Student: The target is an ArsR family transcriptional regulator from Haloarcula, or possibly one domain of it. The binder is a 75-residue minibinder.

Target sequence: METSIPDVIWDTGMDRVFEALFTRRRRMILFMLKQDSPRQIVDFLPRSVGAQSTETELRHDDLPRLASLAYINWDRAADEVSRGQRFDEIEPMLELLENHADELPDNWPQR

Starting binder: MYRLSVDLEKDGKKVKAVLLIDEKKLVPDENSLVMQKVKGIQFFVMLEESGEVEIVAVDEKGEVWDVTEYKLEKN

The two are predicted to dock like this:
């Protein structure tokens, strides 16, 4: 890459941030990794009795997308997910959403 | 106002929790995610269009608990 990554400012990364936060499952994954990393894929699956499996969608959509954005690392052999090289770039946004949840539109995460 | 009662289990230990959720915050919308802490457990709650409730519960040690039973009621 010919441009310096440290010069990336808020505005140039906003499309990546919005893409990472676009679905509720991606938001849950990121918040769970903020709390504790690494995690097994099964940690992100609903554990309620009778819940439909979301594993296929997780493996084919959310995990590949977050990994392509470098917000997570996904070790497919170990089924292990960890904070990626860009995670520290999105973490302030996750904190902002948590701290200002009551100022957000309905359907946004509650604090 | 929804009242969500949740029975949790991990390694033989059982916990019961009740979440009070504003109805506007829990809708069958792909963007709706409710996050609440109750009894030191972080809950992630999503409502499906089928009426199914998906629940992930993580304790303070980062460990995920099984949800053995739940009931969603409208007060």
């Amino acid at each position: 890459m010919e441009t310096s990554i440290p010069d990336v400012i808020w505005d140039t990364g906003m499309d990546r941030v919005f893409e990472a936060l676009f679905t509720r499952r991606r938001r849950m994954i990121l918040f769970m990794l903020k709390q504790d990393s690494p995690r097994q894929i099964v940690d992100f699956l609903p554990r309620s009795v009778g819940a439909q499996s979301t594993e296929t969608e997780l493996r084919h959509d959310d995990l590949p997308r977050l990994a392509s954005l470098a917000y997570i690392n996904w070790d497919r052999a170990a089924d292990e997910v960890s904070r990626g090289q860009r995670f520290d770039e999105i973490e302030p946004m996750l904190e902002l959403l948590e701290n200002h949840a009551d100022e957000l539109p309905d359907n946004w995460p509650q604090r | 106002m929804y009242r969500l009662s949740v029975d949790l289990e991990k390694d033989g230990k059982k916990v019961k929790a009740v979440l009070l959720i504003d109805e506007k915050k829990l809708v069958p919308d792909e963007n709706s995610l409710v996050m609440q802490k109750v009894k030191g457990i972080q809950f992630f709650v999503m409502l499906e269009e089928s009426g199914e409730v998906e629940i992930v519960a993580v304790d303070e040690k980062g460990e995920v608990w099984d949800v053995t039973e739940y009931k969603l009621e409208k007060n």

Where do they meet?

Tutor: The target offers a helix bearing R24, R25, M28, F31 and M32, a loop running through P46, R47, S48 and V49, and a tail around D106. Every structure and binding effect we discuss is predicted by computation, and none is measured in a laboratory. Swaps are always in the binder, and each mutant is compared with the parent sequence, the best design so far.

Student: Take E to M at position 60 and D to S at position 66. E60 grazes target Q35, and D66 forms a salt bridge with target R47. Is predicted affinity enhanced?

Tutor: No, diminished. M60 still grazes Q35, but S66 cannot pair charges with R47, a plausible cause. Binder K25 also loses its salt bridge to target D106.

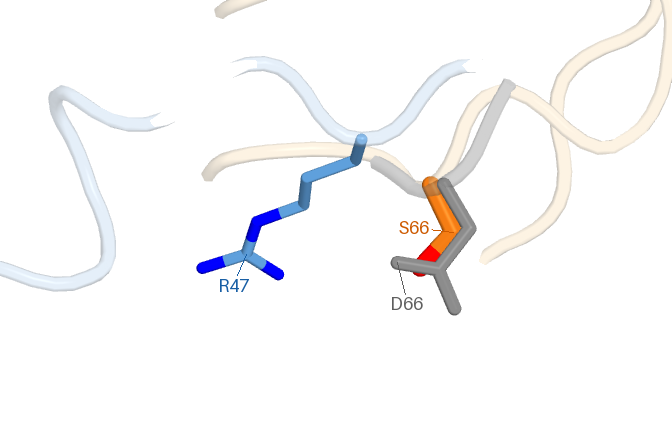
D to S at position 66 beside target R47, with the old side chain gray, the new one orange and target residues blue. Here and below, any dashes link polar atoms that lie close in one sampled model; a bond that most other predictions lack is treated as absent in the text.

Student: Estimate the effect of L to F at position 47 and E to A at position 60. L47's backbone hydrogen-bonds to target R24, and E60 brushes target Q35.

Tutor: They likely maintain predicted binding, and the parent stays. Both contacts persist, suggesting that neither side chain contributes much.

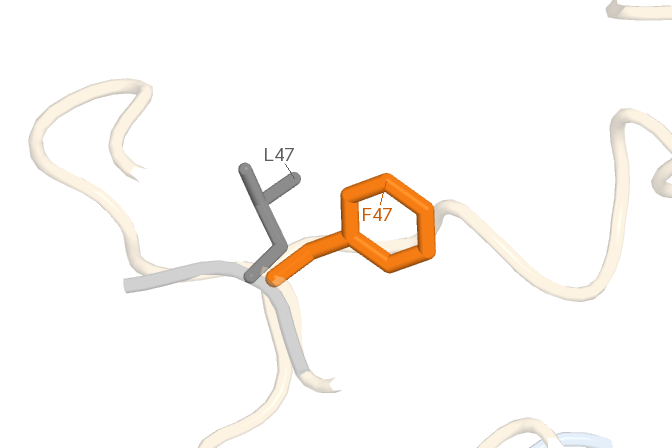
L to F at position 47, with no target residue close enough to draw.

Student: What happens with S to N at position 50, E to Q at position 54 and Y to Q at position 70? S50 has no steady contact, E54 pairs with target R25 and rests on P46, and Y70 lies against target S48.

Tutor: Predicted binding improves, making this the parent sequence. N50 stays clear, and Q54 keeps P46 but loses the salt bridge. Q70 rests against target V49 and hydrogen-bonds to its backbone. That bond may help, though no swap is isolated.

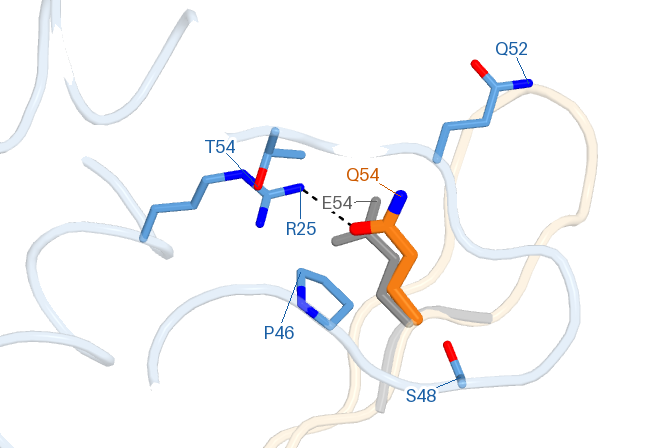
E to Q at position 54, near target R25, P46 and S48.

Student: Consider L to Y at position 47, Q to K at position 54 and V to Q at position 67. L47's backbone bonds to target R24, Q54 touches target P46, and V67 lies along target R47 and S48, bonding backbone to backbone with R47. Is modelled affinity higher?

Tutor: No, far lower, and the complex cannot be placed reliably. K54 might repel target R25, or Q67 might unsettle the backbone pairing, but these are guesses.

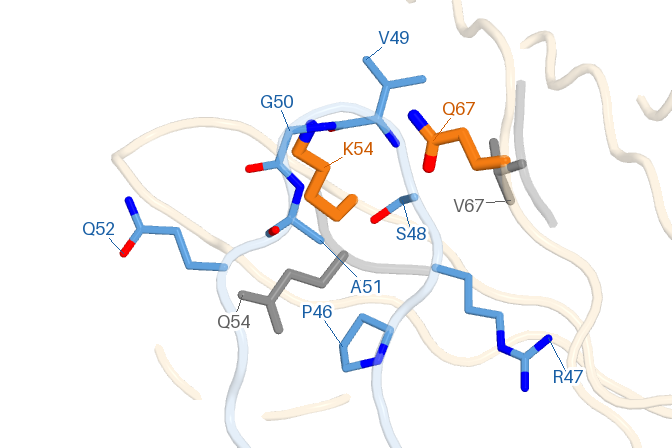
Q to K at position 54 and V to Q at position 67, laid onto the parent's pose near target P46 through Q52.

Student: How would you estimate V to K at position 27 with E to N at position 30? V27 has no steady partner, and E30's backbone bonds to target R24.

Tutor: They likely improve predicted binding, and both carry forward. K27 only brushes target N107 and N30 only brushes R24, so the contacts don't explain the gain.

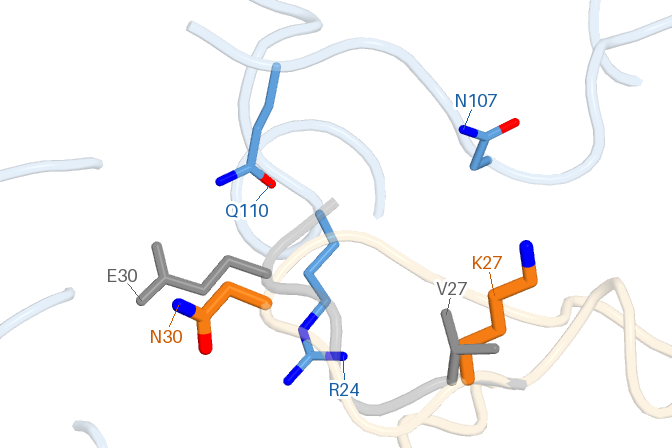
V to K at position 27 and E to N at position 30, near target R24, N107 and Q110.

Student: What if we go with Q to E at position 54, where Q54 touches target P46 and A51?

Tutor: Predicted binding is roughly unchanged, so Q stays. E54 regains the salt bridge to target R25 and bonds to T54, but binder V53 and I55 lose backbone bonds to the target loop. The effects may cancel.

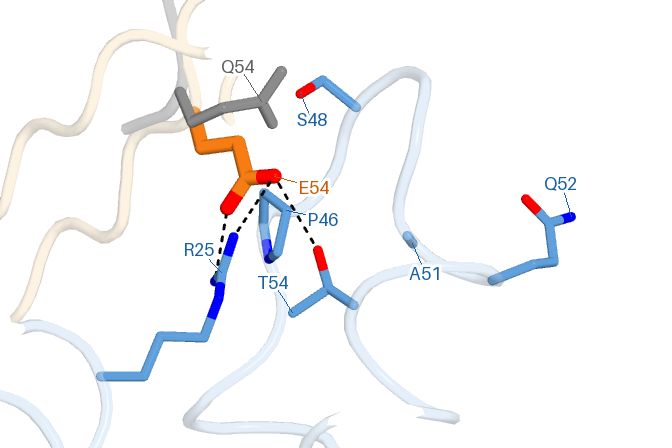
Q to E at position 54, near target R25, P46 and T54.

Student: Do K to P at position 27, N to D at position 30 and L to E at position 47 enhance predicted affinity? K27 skims target N107, while N30 and L47 skim target R24.

Tutor: No, they diminish it. P27 still skims N107, and the backbones of D30 and E47 bond to R24, so the contacts offer no explanation. Proline might strain the binder's loop.

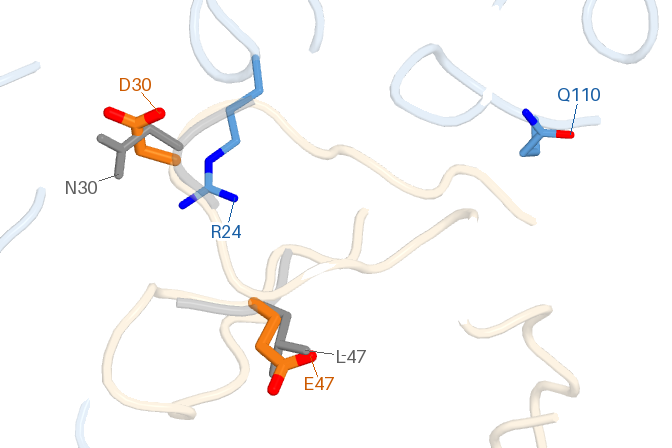
N to D at position 30 and L to E at position 47, near target R24 and Q110.

Student: Give me an estimate for M to R at position 46. M46 sits against target R24.

Tutor: It likely impairs predicted binding greatly. R46 still touches R24, but brings positive charge close to both R24 and R25 of the target. Repulsion is the probable cause.

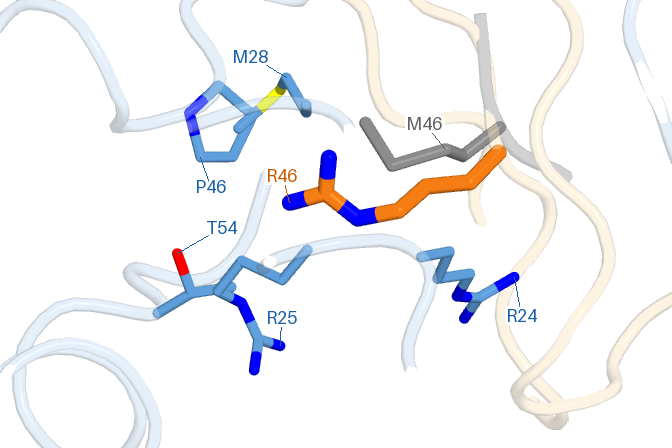
M to R at position 46, near target R24, R25 and M28.

Student: What follows from I to D at position 55, V to M at position 56 and E to D at position 69? I55's backbone bonds to target R47 and S48, V56 nestles against target M28, M32 and P46, and E69 grazes target V49.

Tutor: Predicted binding gets weaker. D55 and D69 have no steady contacts, and M56 trades M32 for target F44 and L45. Aspartate suits strands poorly, so D55 may disturb the backbone pairing.

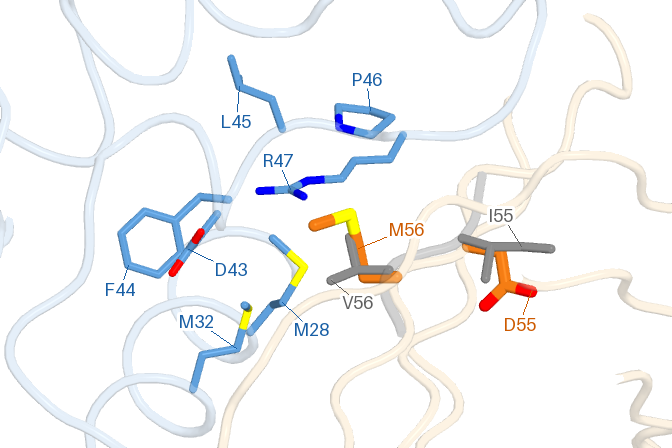
I to D at position 55 and V to M at position 56, near target M28, M32 and D43 through R47.

Student: Take E to K at position 48, V to G at position 53 and E to Y at position 69. E48 pairs with target R24, V53's backbone bonds to target S48, and E69 grazes target V49. Is computed affinity enhanced?

Tutor: No, sharply diminished. None of the new residues holds a contact, and binder I55 loses its backbone bonds. Reversing a charge near R24 and loosening a strand with glycine could both contribute.

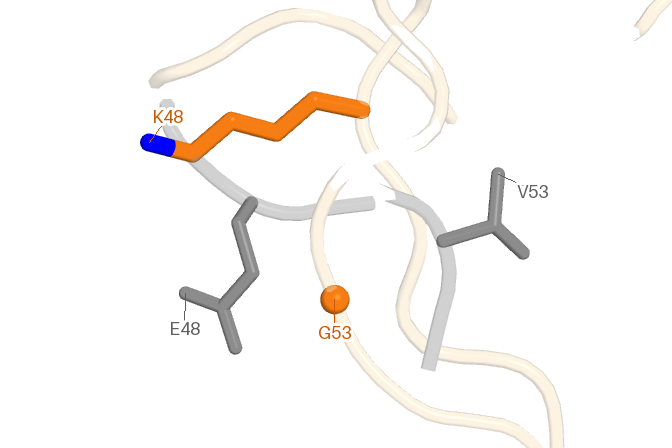
E to K at position 48 and V to G at position 53, with the old binder laid onto the new pose and no target residue close enough to draw.

Student: Estimate V to R at position 56, W to T at position 65 and D to S at position 66. V56 touches target M28, M32 and P46, W65 brushes target R47, and D66 forms the salt bridge with it.

Tutor: They likely impair predicted binding severely. R56 bonds to the backbone of target F44 and L45 but leaves M32. T65 and S66 lose R47, and binder V53 and I55 lose their backbone bonds. A charge in a greasy patch may compound the missing salt bridge.

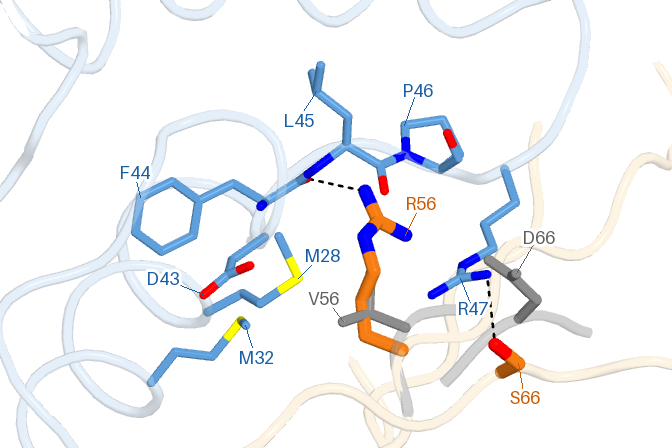
V to R at position 56 and D to S at position 66, near target M28, M32 and D43 through R47.

Student: What happens with V to L at position 58? V58 only just reaches target M32, Q35 and R39.

Tutor: Nothing really; predicted binding is about the same, and V stays. L58 fits more closely against those residues, but extra contact here apparently adds little.

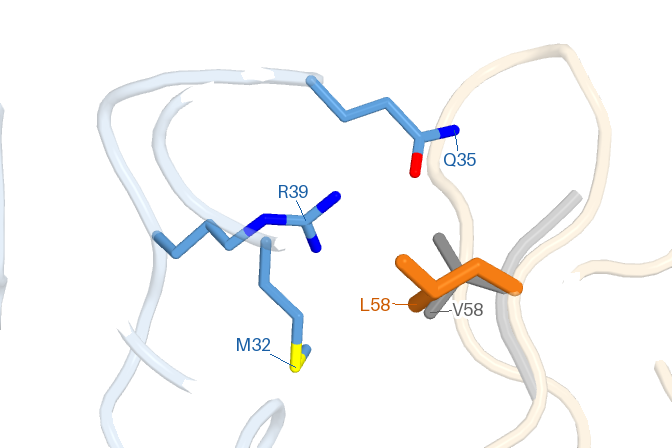
V to L at position 58, near target M32, Q35 and R39.

Student: Do E to Y at position 60, D to S at position 66 and Q to L at position 70 raise predicted affinity? E60 grazes target Q35, D66 pairs with target R47, and Q70 bonds to target V49's backbone.

Tutor: No, they lower it. Y60 still grazes Q35, S66 loses R47, and L70 merely brushes R47. Leucine's side chain cannot hydrogen-bond, so the polar links lost at 66 and 70 are the likely cost.

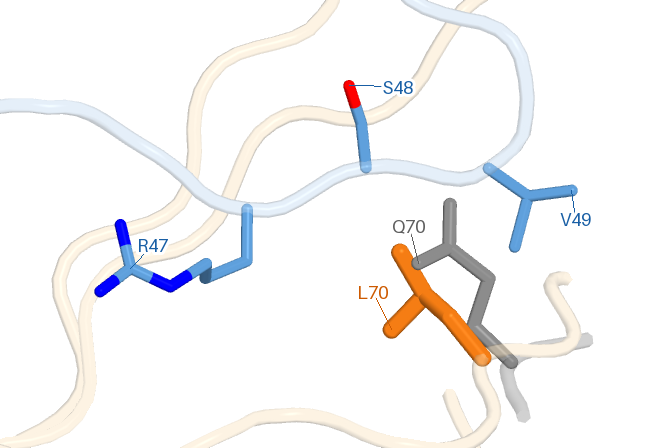
Q to L at position 70, near target R47, S48 and V49.

Student: What is your estimate for I to T at position 55, D to Y at position 66 and Q to H at position 70? I55 bonds to target R47 and S48, D66 pairs with R47, and Q70 bonds to target V49.

Tutor: They likely impair predicted binding. T55 and H70 only skim the target loop, and Y66 leans on R47 without an opposite charge. Loose contact seems a poor substitute for those bonds.

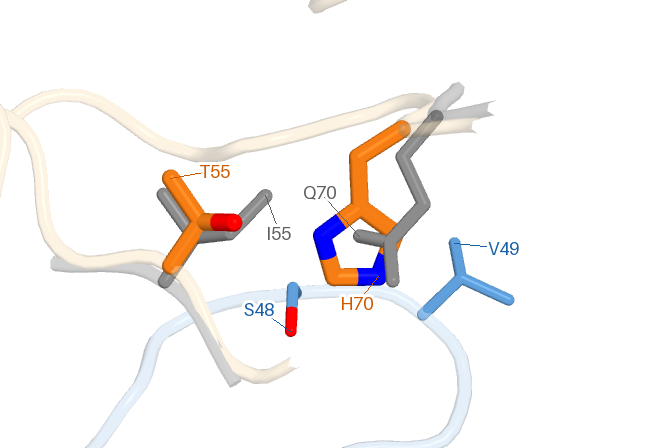
I to T at position 55 and Q to H at position 70, near target S48 and V49.

Student: Suppose we go with M to A at position 46, I to F at position 55 and V to K at position 64. M46 touches target R24, I55 bonds to target R47 and S48, and V64 lies against target D43 and R47.

Tutor: Predicted binding gets much weaker, with no trustworthy placement. A46 may leave a gap, F55 may crowd the loop, and K64 may repel R47; their effects cannot be separated.

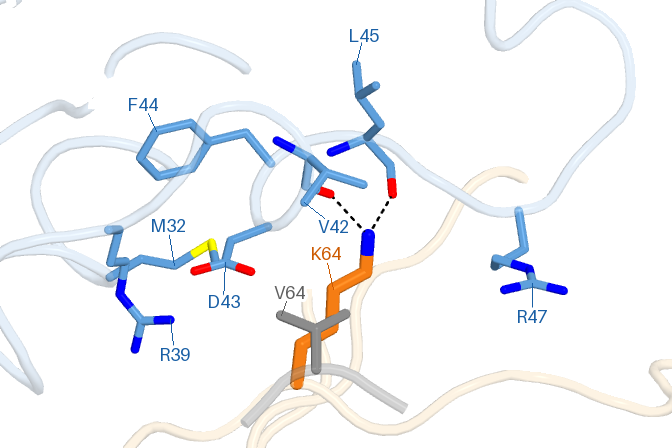
V to K at position 64, near target R39, D43 and R47.

Student: Does Q to M at position 54 enhance modelled affinity? Q54 rests against target P46 and A51.

Tutor: No, it is comparable, so Q stays. M54 touches target P46 and T54. Since Q, E and M all keep P46 and fare alike, this position appears tolerant.

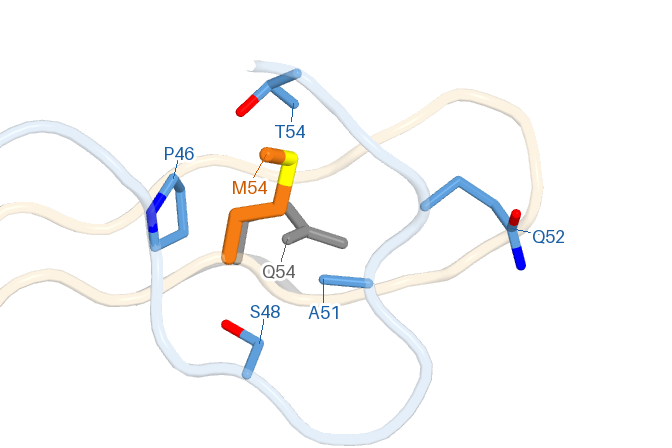
Q to M at position 54, near target P46, A51 and T54.

Student: Estimate S to R at position 32. The backbone of S32 bonds to target R24.

Tutor: It likely improves predicted binding, and becomes the parent sequence. R32 keeps that bond, adds one to target D106's backbone and lies against N107. Its length probably lets it grip the target's tail.

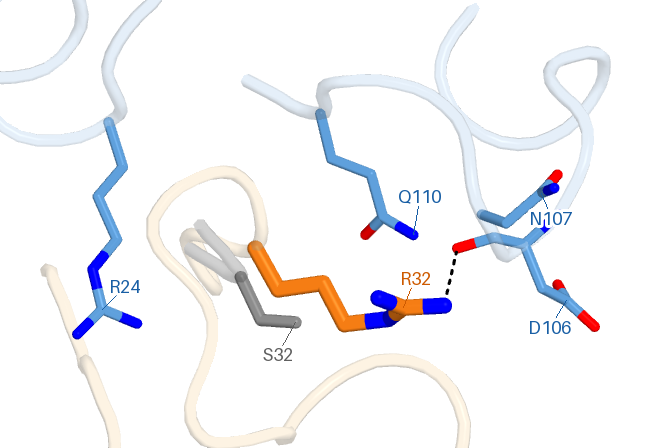
S to R at position 32, near target R24, D106 and N107.

Student: What happens with M to D at position 35, where M35 sits against target F31?

Tutor: Predicted binding gets far weaker, and no dependable complex emerges. A short, charged side chain presumably cannot cover the aromatic ring as methionine does.

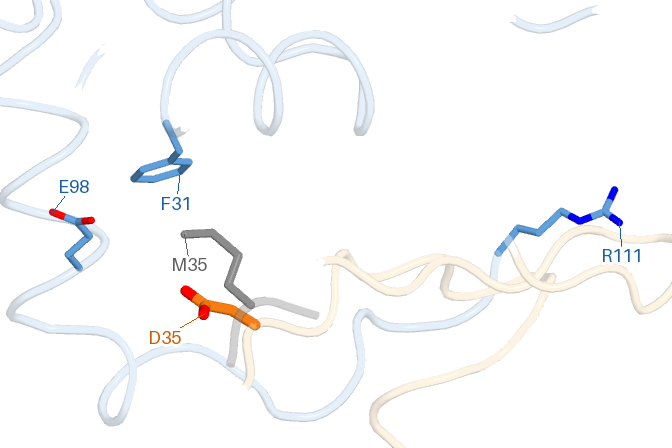
M to D at position 35, near target F31, E98 and R111.

Student: Do K to Y at position 25, V to L at position 58 and D to Q at position 66 enhance predicted affinity? K25 brushes target A101, D102 and Q110, V58 brushes target M32, Q35 and R39, and D66 pairs with target R47.

Tutor: No, it is greatly diminished. Y25 has no steady contact, L58 fits more closely, and Q66 touches R47 without a salt bridge. L58 alone is neutral in the earlier parent, so suspicion falls on the other swaps.

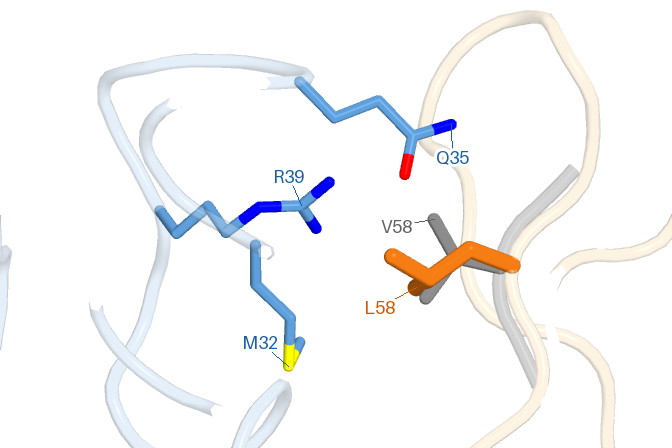
V to L at position 58, near target M32, Q35 and R39.

Student: Which design is best overall?

Tutor: The one carrying K27, N30, R32, N50, Q54 and Q70, predicted to bind far better than the start, with a confidently modelled interface.

Final binder: MYRLSVDLEKDGKKVKAVLLIDEKKLKPDNNRLVMQKVKGIQFFVMLEENGEVQIVAVDEKGEVWDVTEQKLEKN

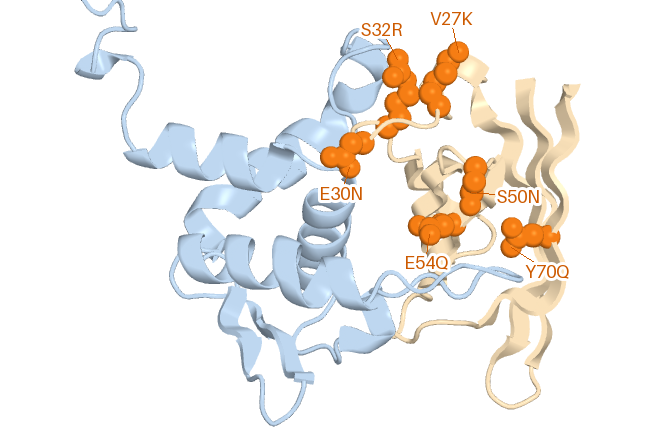
The final complex, with the target pale blue, the binder pale orange and side chains that differ from the start as orange spheres.

Student: So what does this target want from a binder?

Tutor: The predictions favor nonpolar cover for target M28, F31 and M32, supplied by binder M35, F44, M46 and V56. They favor backbone bonds from binder V53, I55 and V67 to target R47 and S48, with Q70 reaching V49. Acidic binder residues suit the target's arginines: E48 for R24 and D66 for R47. Every mutant lacking D66 fares worse, though each carries other swaps. A long arginine at binder position 32 helps, apparently by reaching the target's tail.

Binder positions 54, 58 and 60 allow some variety. The clearest things to avoid are aspartate at 35, facing target F31, and arginine at 46, beside target R24 and R25. More tentatively, the predictions disfavor positive charge at binder positions 48, 56 and 64, and swaps at 53 or 55 that loosen the backbone pairing.